Scientist: This site on Daro_3028, a nucleotide-binding protein from Dechloromonas aromatica, mixes aromatic rings with acidic side chains. How can a minibinder cover the rings while satisfying the charges beside them?

The target is: MPSFDFTSEADMVGLKNAIDVTSRQIDNRYDFKGTSAKVELNEKDKVITLWGDSDFQLDQIKDLLFPAMEKKEKESVKRLDHQKVVSVSGNKVKQEMKIKDGIDSDLAKKIVKLVKDGKLKVQASIQGDTVRVQGAKRDDLQGCIALITKSITDFPIKYGNFRD

The starting binder is: MGGLNYDQAKAVYPALLRIALRLLERSRNRFGKEDPRTKKGEARVQKIQAEARTAHDNRDTAAFRRLAYEAIETIQYFQSL

Here is the predicted structure of the unmutated complex.
């Protein structure tokens, strides 16, 4: 029976490279000299941390980081779950951004519901951090891809593992 | 500020930038990020940063001397709000 998976595995290698490029830009630009501007990646916890002297400076770091991320993985900035900006010692600010890797439970349920409500001739099931779609005809699978691509635009959705 | 050599003129910029960044943060808290008064101050800070990049790349002492005055004017702008 024809099938495929909706997936959203993050390109963590590309992300690390984007962080490294951004860090080098911050370190080398004189206009950031004397500020607390800094970016770090915790790969284990999948958290990006920004430091700065103001919320504006956090925005300046994002202006460097987000294009570098998008160059490595299209729509990868949509993976970021922005936490609140918090004050730290010395009149500095910090912001954590959690990296969403894979399809979480809420998004998986939304995909299953969209498929069901769309009355498509396919069966969608949650498979950990992916959603499997099975149907009798390849045209029905293509219709499912079109529906989900149109309906979910706030997170990078990929599709693969096609089987007959 | 007049009479400073390159290293002296350049060294003033980081301290002035940090003061301007703190005052910009106060404007954001007081008026909001999108308020025209805040946006005008942001543009002044961005201009100063761009000029510092250019002055540094060119080792331009006169540009850093002018930049110090522009940073002070930006601080005065925020203080007048």

Colleague: We can compare variants. Every structure and outcome here is a computational prediction, not a measurement.

Scientist: Take binder mutation R53->D. The arginine lies against target R29 and forms a salt bridge with target D31.

Colleague: It ranks far lower than the start, with no reliable pose. An acid facing target D31 probably turns attraction into repulsion.

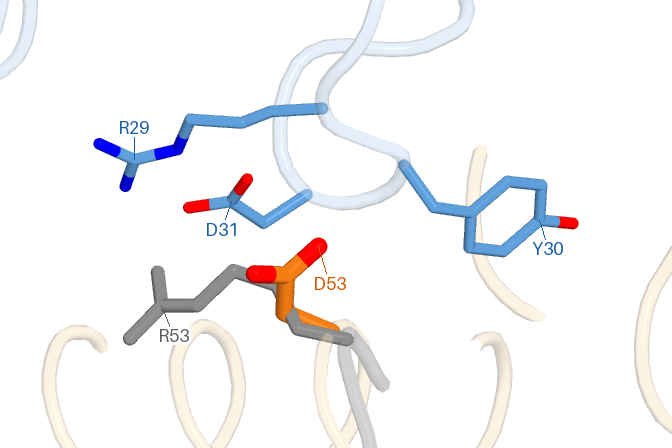
R53->D near target R29, Y30 and D31, with the old side chain gray, the new orange and target residues blue. Here and below, any dashes link polar atoms that lie close in one sampled model; a bond that most other predictions lack is treated as absent in the text.

Scientist: What about L24->W, E25->Q, E42->L and R53->Y? L24 and E42 touch target F56, E25 hydrogen-bonds to target D55's backbone, and R53 pairs with target D31.

Colleague: That variant comes out far behind in the prediction. It has no dependable pose, so contacts cannot identify a cause.

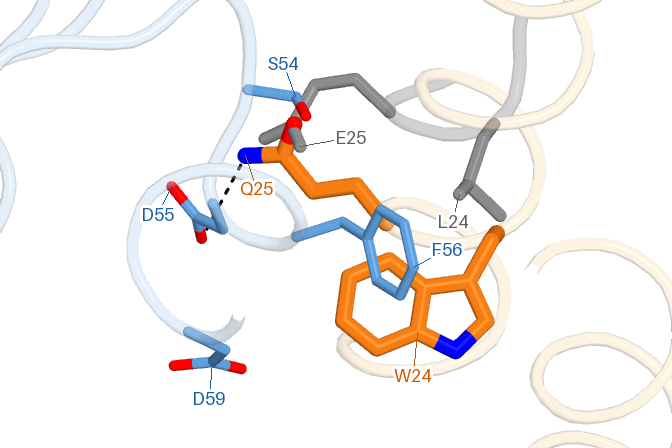
E25->Q and L24->W near target S54, D55, F56 and D59.

Scientist: And Q46->R, where the second helix meets target F56?

Colleague: It ranks higher and becomes the running best. Arginine still lies against the ring, and binder L21 now reaches it too, so fuller coverage may explain the gain.

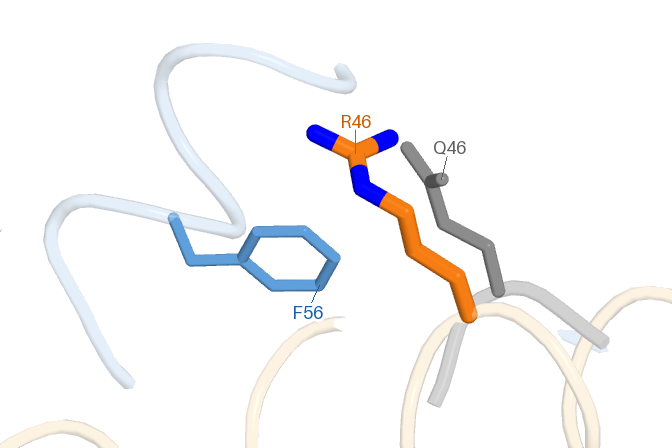
Q46->R beside target F56.

Scientist: Binder H56 rests against target Y30. What does H56->L do?

Colleague: It is predicted to diminish binding. Leucine keeps that contact, but binder Y13 loses target D31, despite salt bridges gained elsewhere. Histidine's polar ring may seat this end better.

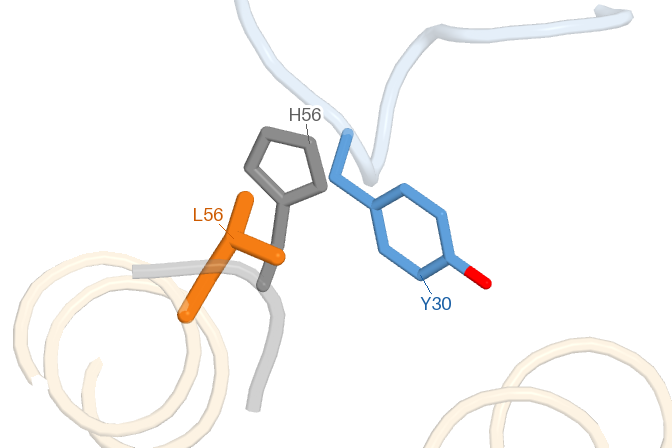
H56->L beside target Y30.

Scientist: How about L17->F, where the first helix touches target T35?

Colleague: It ranks about level, so leucine stays. Phenylalanine touches the same threonine, and its extra bulk apparently adds little.

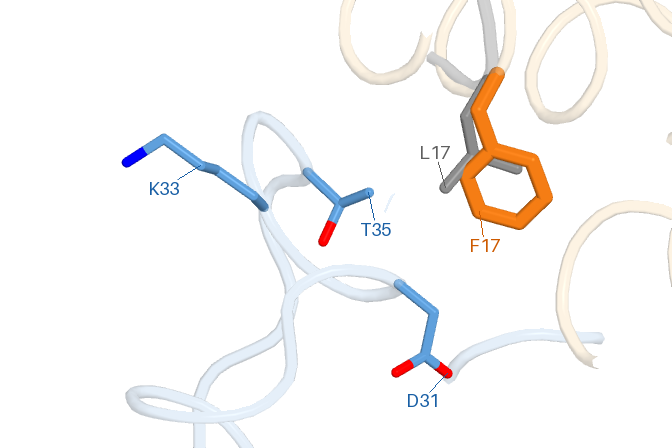
L17->F near target D31, K33 and T35.

Scientist: Consider Y13->F, P14->L, G41->A and A43->R. Y13 touches target Y30 and bonds to target D31's backbone, P14 touches target Y30 and K33, and the others make no lasting contact.

Colleague: The variant ranks lower. Binder F13 and L14 only graze target Y30, while positions 41 and 43 remain unengaged. Losing the tyrosine's hydrogen bond may contribute, but the mutations act together.

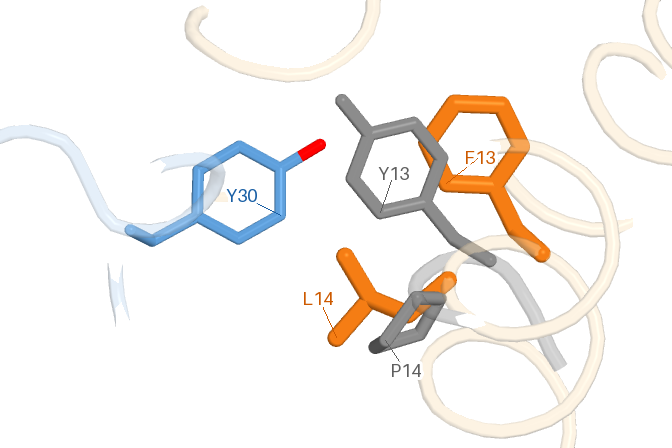
P14->L and Y13->F near target Y30, with the old binder overlaid on the new pose.

Scientist: And P14->L alone, replacing the proline against target Y30 and K33?

Colleague: It comes out behind in the prediction. Leucine keeps only target Y30, and binder K10 and Y13 lose hydrogen bonds. Proline may help position those neighbors in this sequence.

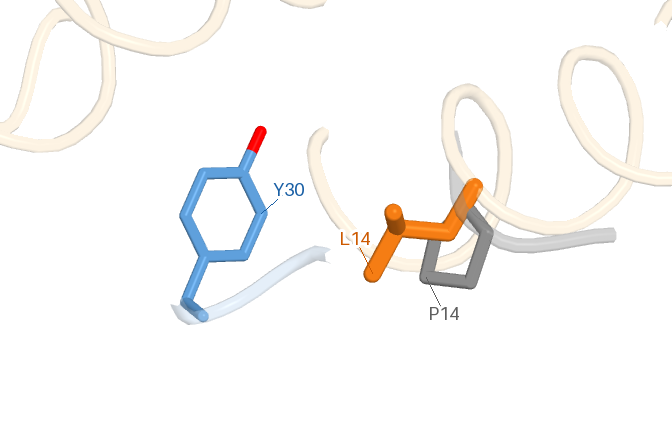
P14->L near target Y30, with the old binder overlaid on the new pose.

Scientist: What of K10->F, P14->F, L21->R and F64->E? K10, P14 and F64 all touch target Y30, while L21 meets target T35, D53 and F56.

Colleague: Together they are predicted to diminish binding sharply. Binder R21 bonds to target D31's backbone, but F10 lacks lysine's hydrogen bond, F14 only brushes the target and E64 disengages. The enclosure around target Y30 probably loosens.

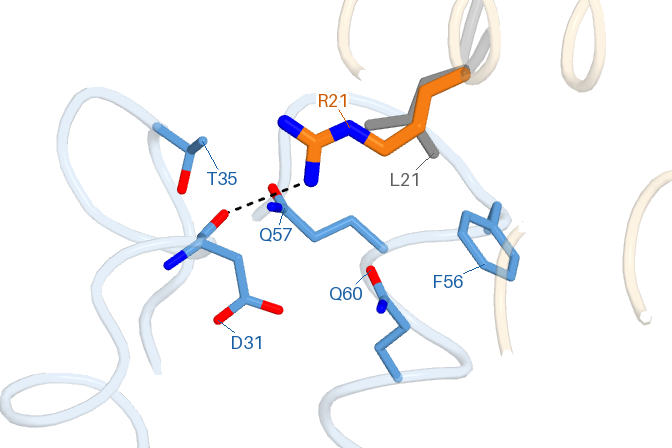
L21->R near target D31, T35, F56, Q57 and Q60, with the old binder overlaid on the new pose.

Scientist: Binder R28 lies against target D55 and F56. How does R28->N fare?

Colleague: It comes out ahead in the prediction and is carried forward. Asparagine just skims target D55, while binder E25 leaves that acid and touches target V93. Reduced repulsion is a possible reason.

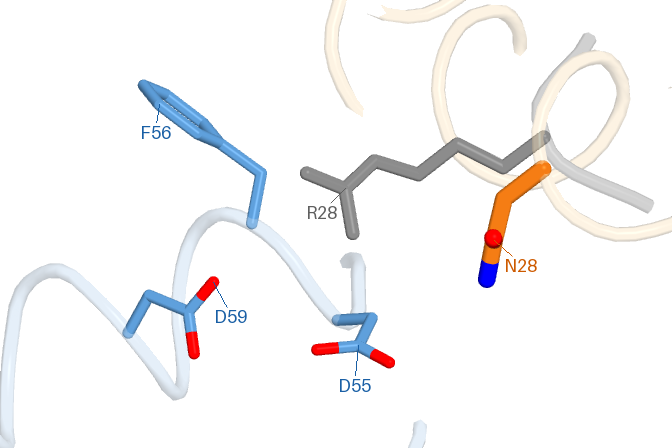
R28->N near target D55, F56 and D59.

Scientist: And Y13->H? The tyrosine touches target Y30 and D31, bonding to the latter's backbone.

Colleague: That ranks lower. Histidine keeps target Y30 but loses D31, perhaps because it is too short to make that bond.

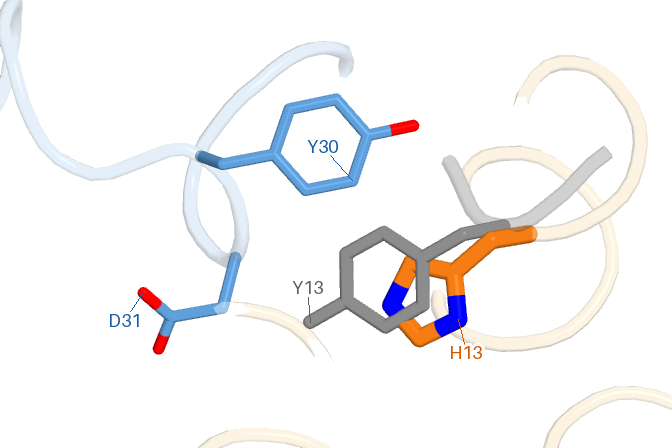
Y13->H near target Y30 and D31.

Scientist: Suppose Y13->H, P14->L, N28->R and R53->Q come together. Binder Y13 and P14 touch target Y30, binder N28 skims target D55, and R53 lies against target R29 and D31.

Colleague: This is predicted to boost binding, and it becomes the running best. The pose shifts. Binder H13 and L14 touch target Y30, R28 forms salt bridges with target D55 and D59, and Q53 bonds to the backbone of target N28 and Y30. Binder R46 also pairs with target D63.

Neutral glutamine plausibly relieves repulsion from target R29, though no variant isolates it. Y13->H and P14->L each rank lower alone, and N28->R reverses an earlier gain, so their effects seem to depend on context.

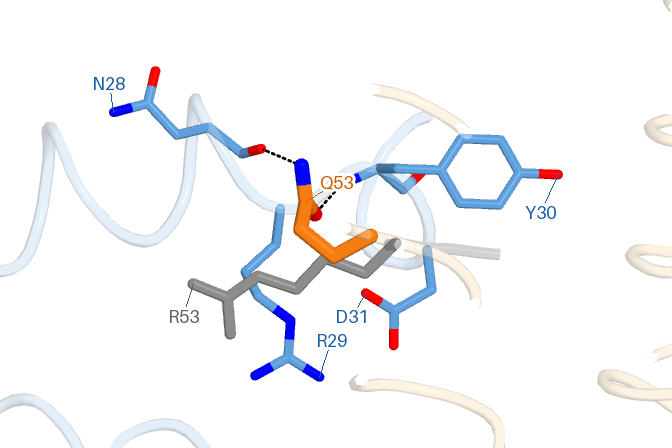
R53->Q near target N28, R29, Y30 and D31.

Scientist: What about L14->I, R18->E, K33->R and F64->I? L14 and F64 touch target Y30, R18 bonds to the backbone of target D31 and K33, and the binder's own K33 pairs with target D59.

Colleague: The variant ranks far lower and lacks a trustworthy pose. Glutamate cannot donate arginine's hydrogen bonds, which is one possible cause.

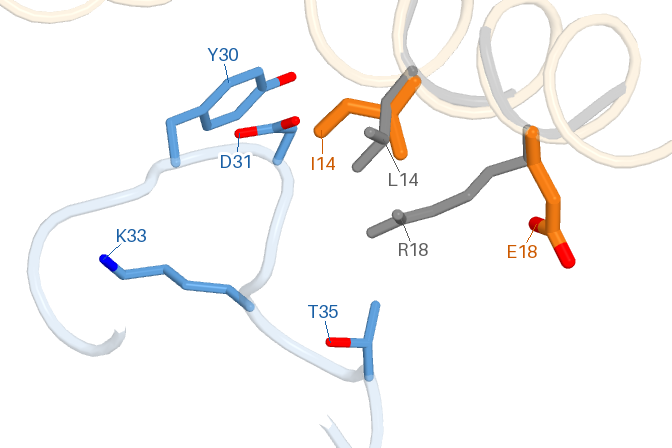
R18->E and L14->I near target Y30, D31, K33 and T35, with the variant overlaid on the earlier pose.

Scientist: And K33->Y, at that binder loop residue paired with target D59?

Colleague: It falls behind in the prediction. Tyrosine finds no stable partner, and binder E25 and R28 lose polar contacts too. The positive charge probably anchors this end.

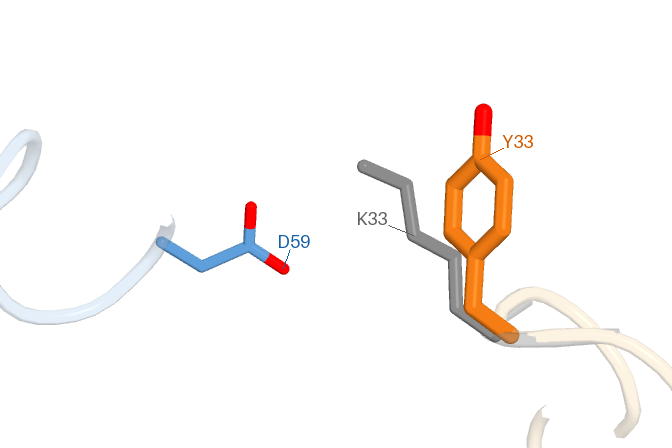
K33->Y near target D59.

Scientist: Take L24->I, E25->R, R28->W and R46->K. L24, R28 and R46 surround target F56, both arginines pair with target acids, and E25 bonds to the target backbone.

Colleague: It ranks far lower. Binder I24 and K46 preserve their contacts, but R25 disengages and W28 packs without salt bridges. Those polar losses seem the likeliest explanation.

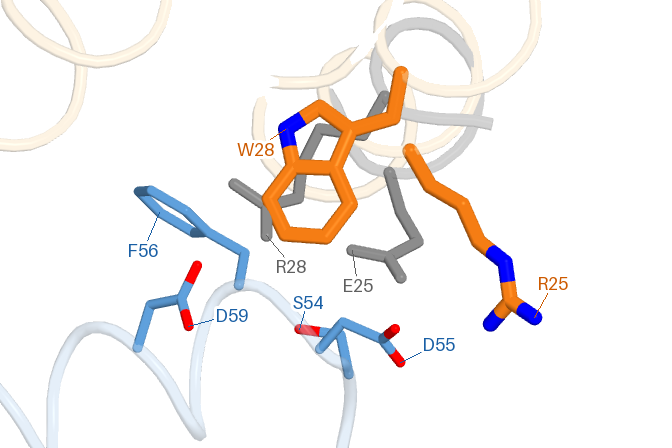
R28->W and E25->R near target S54, D55, F56 and D59.

Scientist: What does L24->R do, replacing the leucine against target F56?

Colleague: It is predicted to diminish binding greatly. Arginine still touches the ring, but binder K10, E25 and Q53 lose hydrogen bonds. Accommodating a long, charged side chain here may disturb the whole interface.

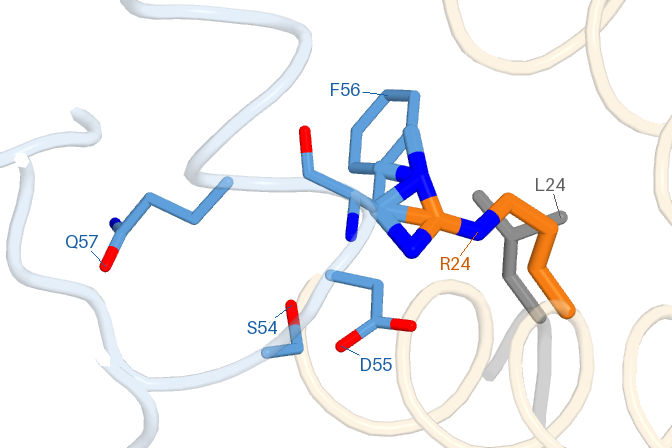
L24->R near target S54, D55, F56 and Q57.

Scientist: Binder V45 lightly contacts target F56. How about V45->Y?

Colleague: It ranks lower. Tyrosine lies more fully against the ring, but binder E25 trades its bonds to the target backbone for one to target S54, and Q49 loses its bond to target Q60. The bulk probably displaces them.

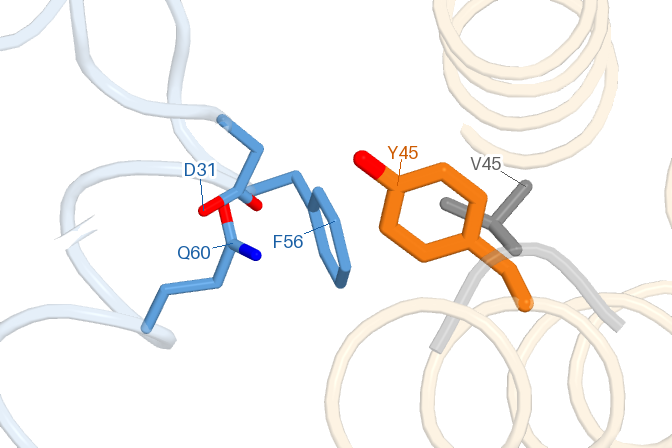
V45->Y near target D31, F56 and Q60.

Scientist: And E25->I, Q53->F, H56->T and F64->V? E25 and Q53 bond to the target backbone, while H56 and F64 touch target Y30.

Colleague: That comes out behind in the prediction. Binder I25 and F53 lose those bonds, T56 only grazes target Y30, and V64 loses contact. Both polar and packing losses may contribute.

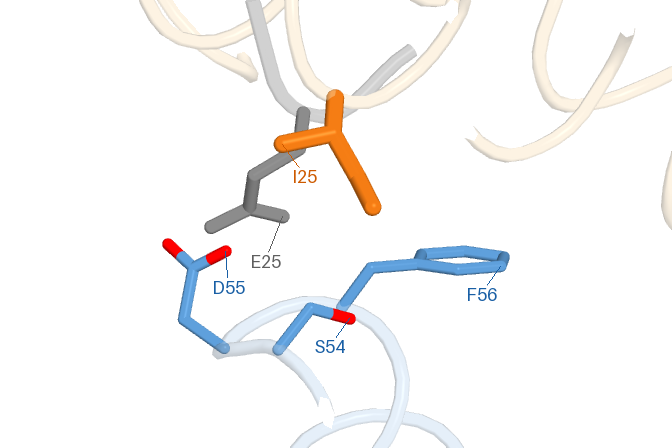
E25->I near target S54, D55 and F56.

Scientist: Which design ranks highest overall?

Colleague: The one carrying Y13->H, P14->L, Q46->R and R53->Q, with binder R28 restored. It ranks far higher than the start, and its interface is predicted with confidence.

Its sequence is: MGGLNYDQAKAVHLALLRIALRLLERSRNRFGKEDPRTKKGEARVRKIQAEAQTAHDNRDTAAFRRLAYEAIETIQYFQSL

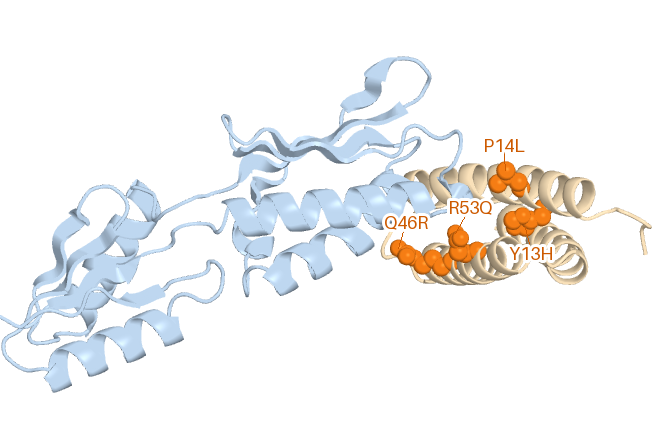
The final complex, with the target pale blue, the binder pale orange and side chains differing from the start as orange spheres.

Scientist: So what does this target want from a binder?

Colleague: The predictions favor two covered rings, with binder K10, H13, L14, H56 and F64 around target Y30, and leucines 21 and 24 against target F56. They favor positive side chains at binder positions 28, 33 and 46, facing target D55, D59 and D63. Binder R18, E25 and Q53 supply hydrogen bonds to the target backbone, and Q49 bonds to target D31 and Q60.

They disfavor aspartate at binder position 53, arginine at 24, tyrosine at 33 or 45, and leucine at 56. Positions 13, 14, 28 and 53 are best judged as a set, because the side chains favored there appear to depend on their partners and the pose.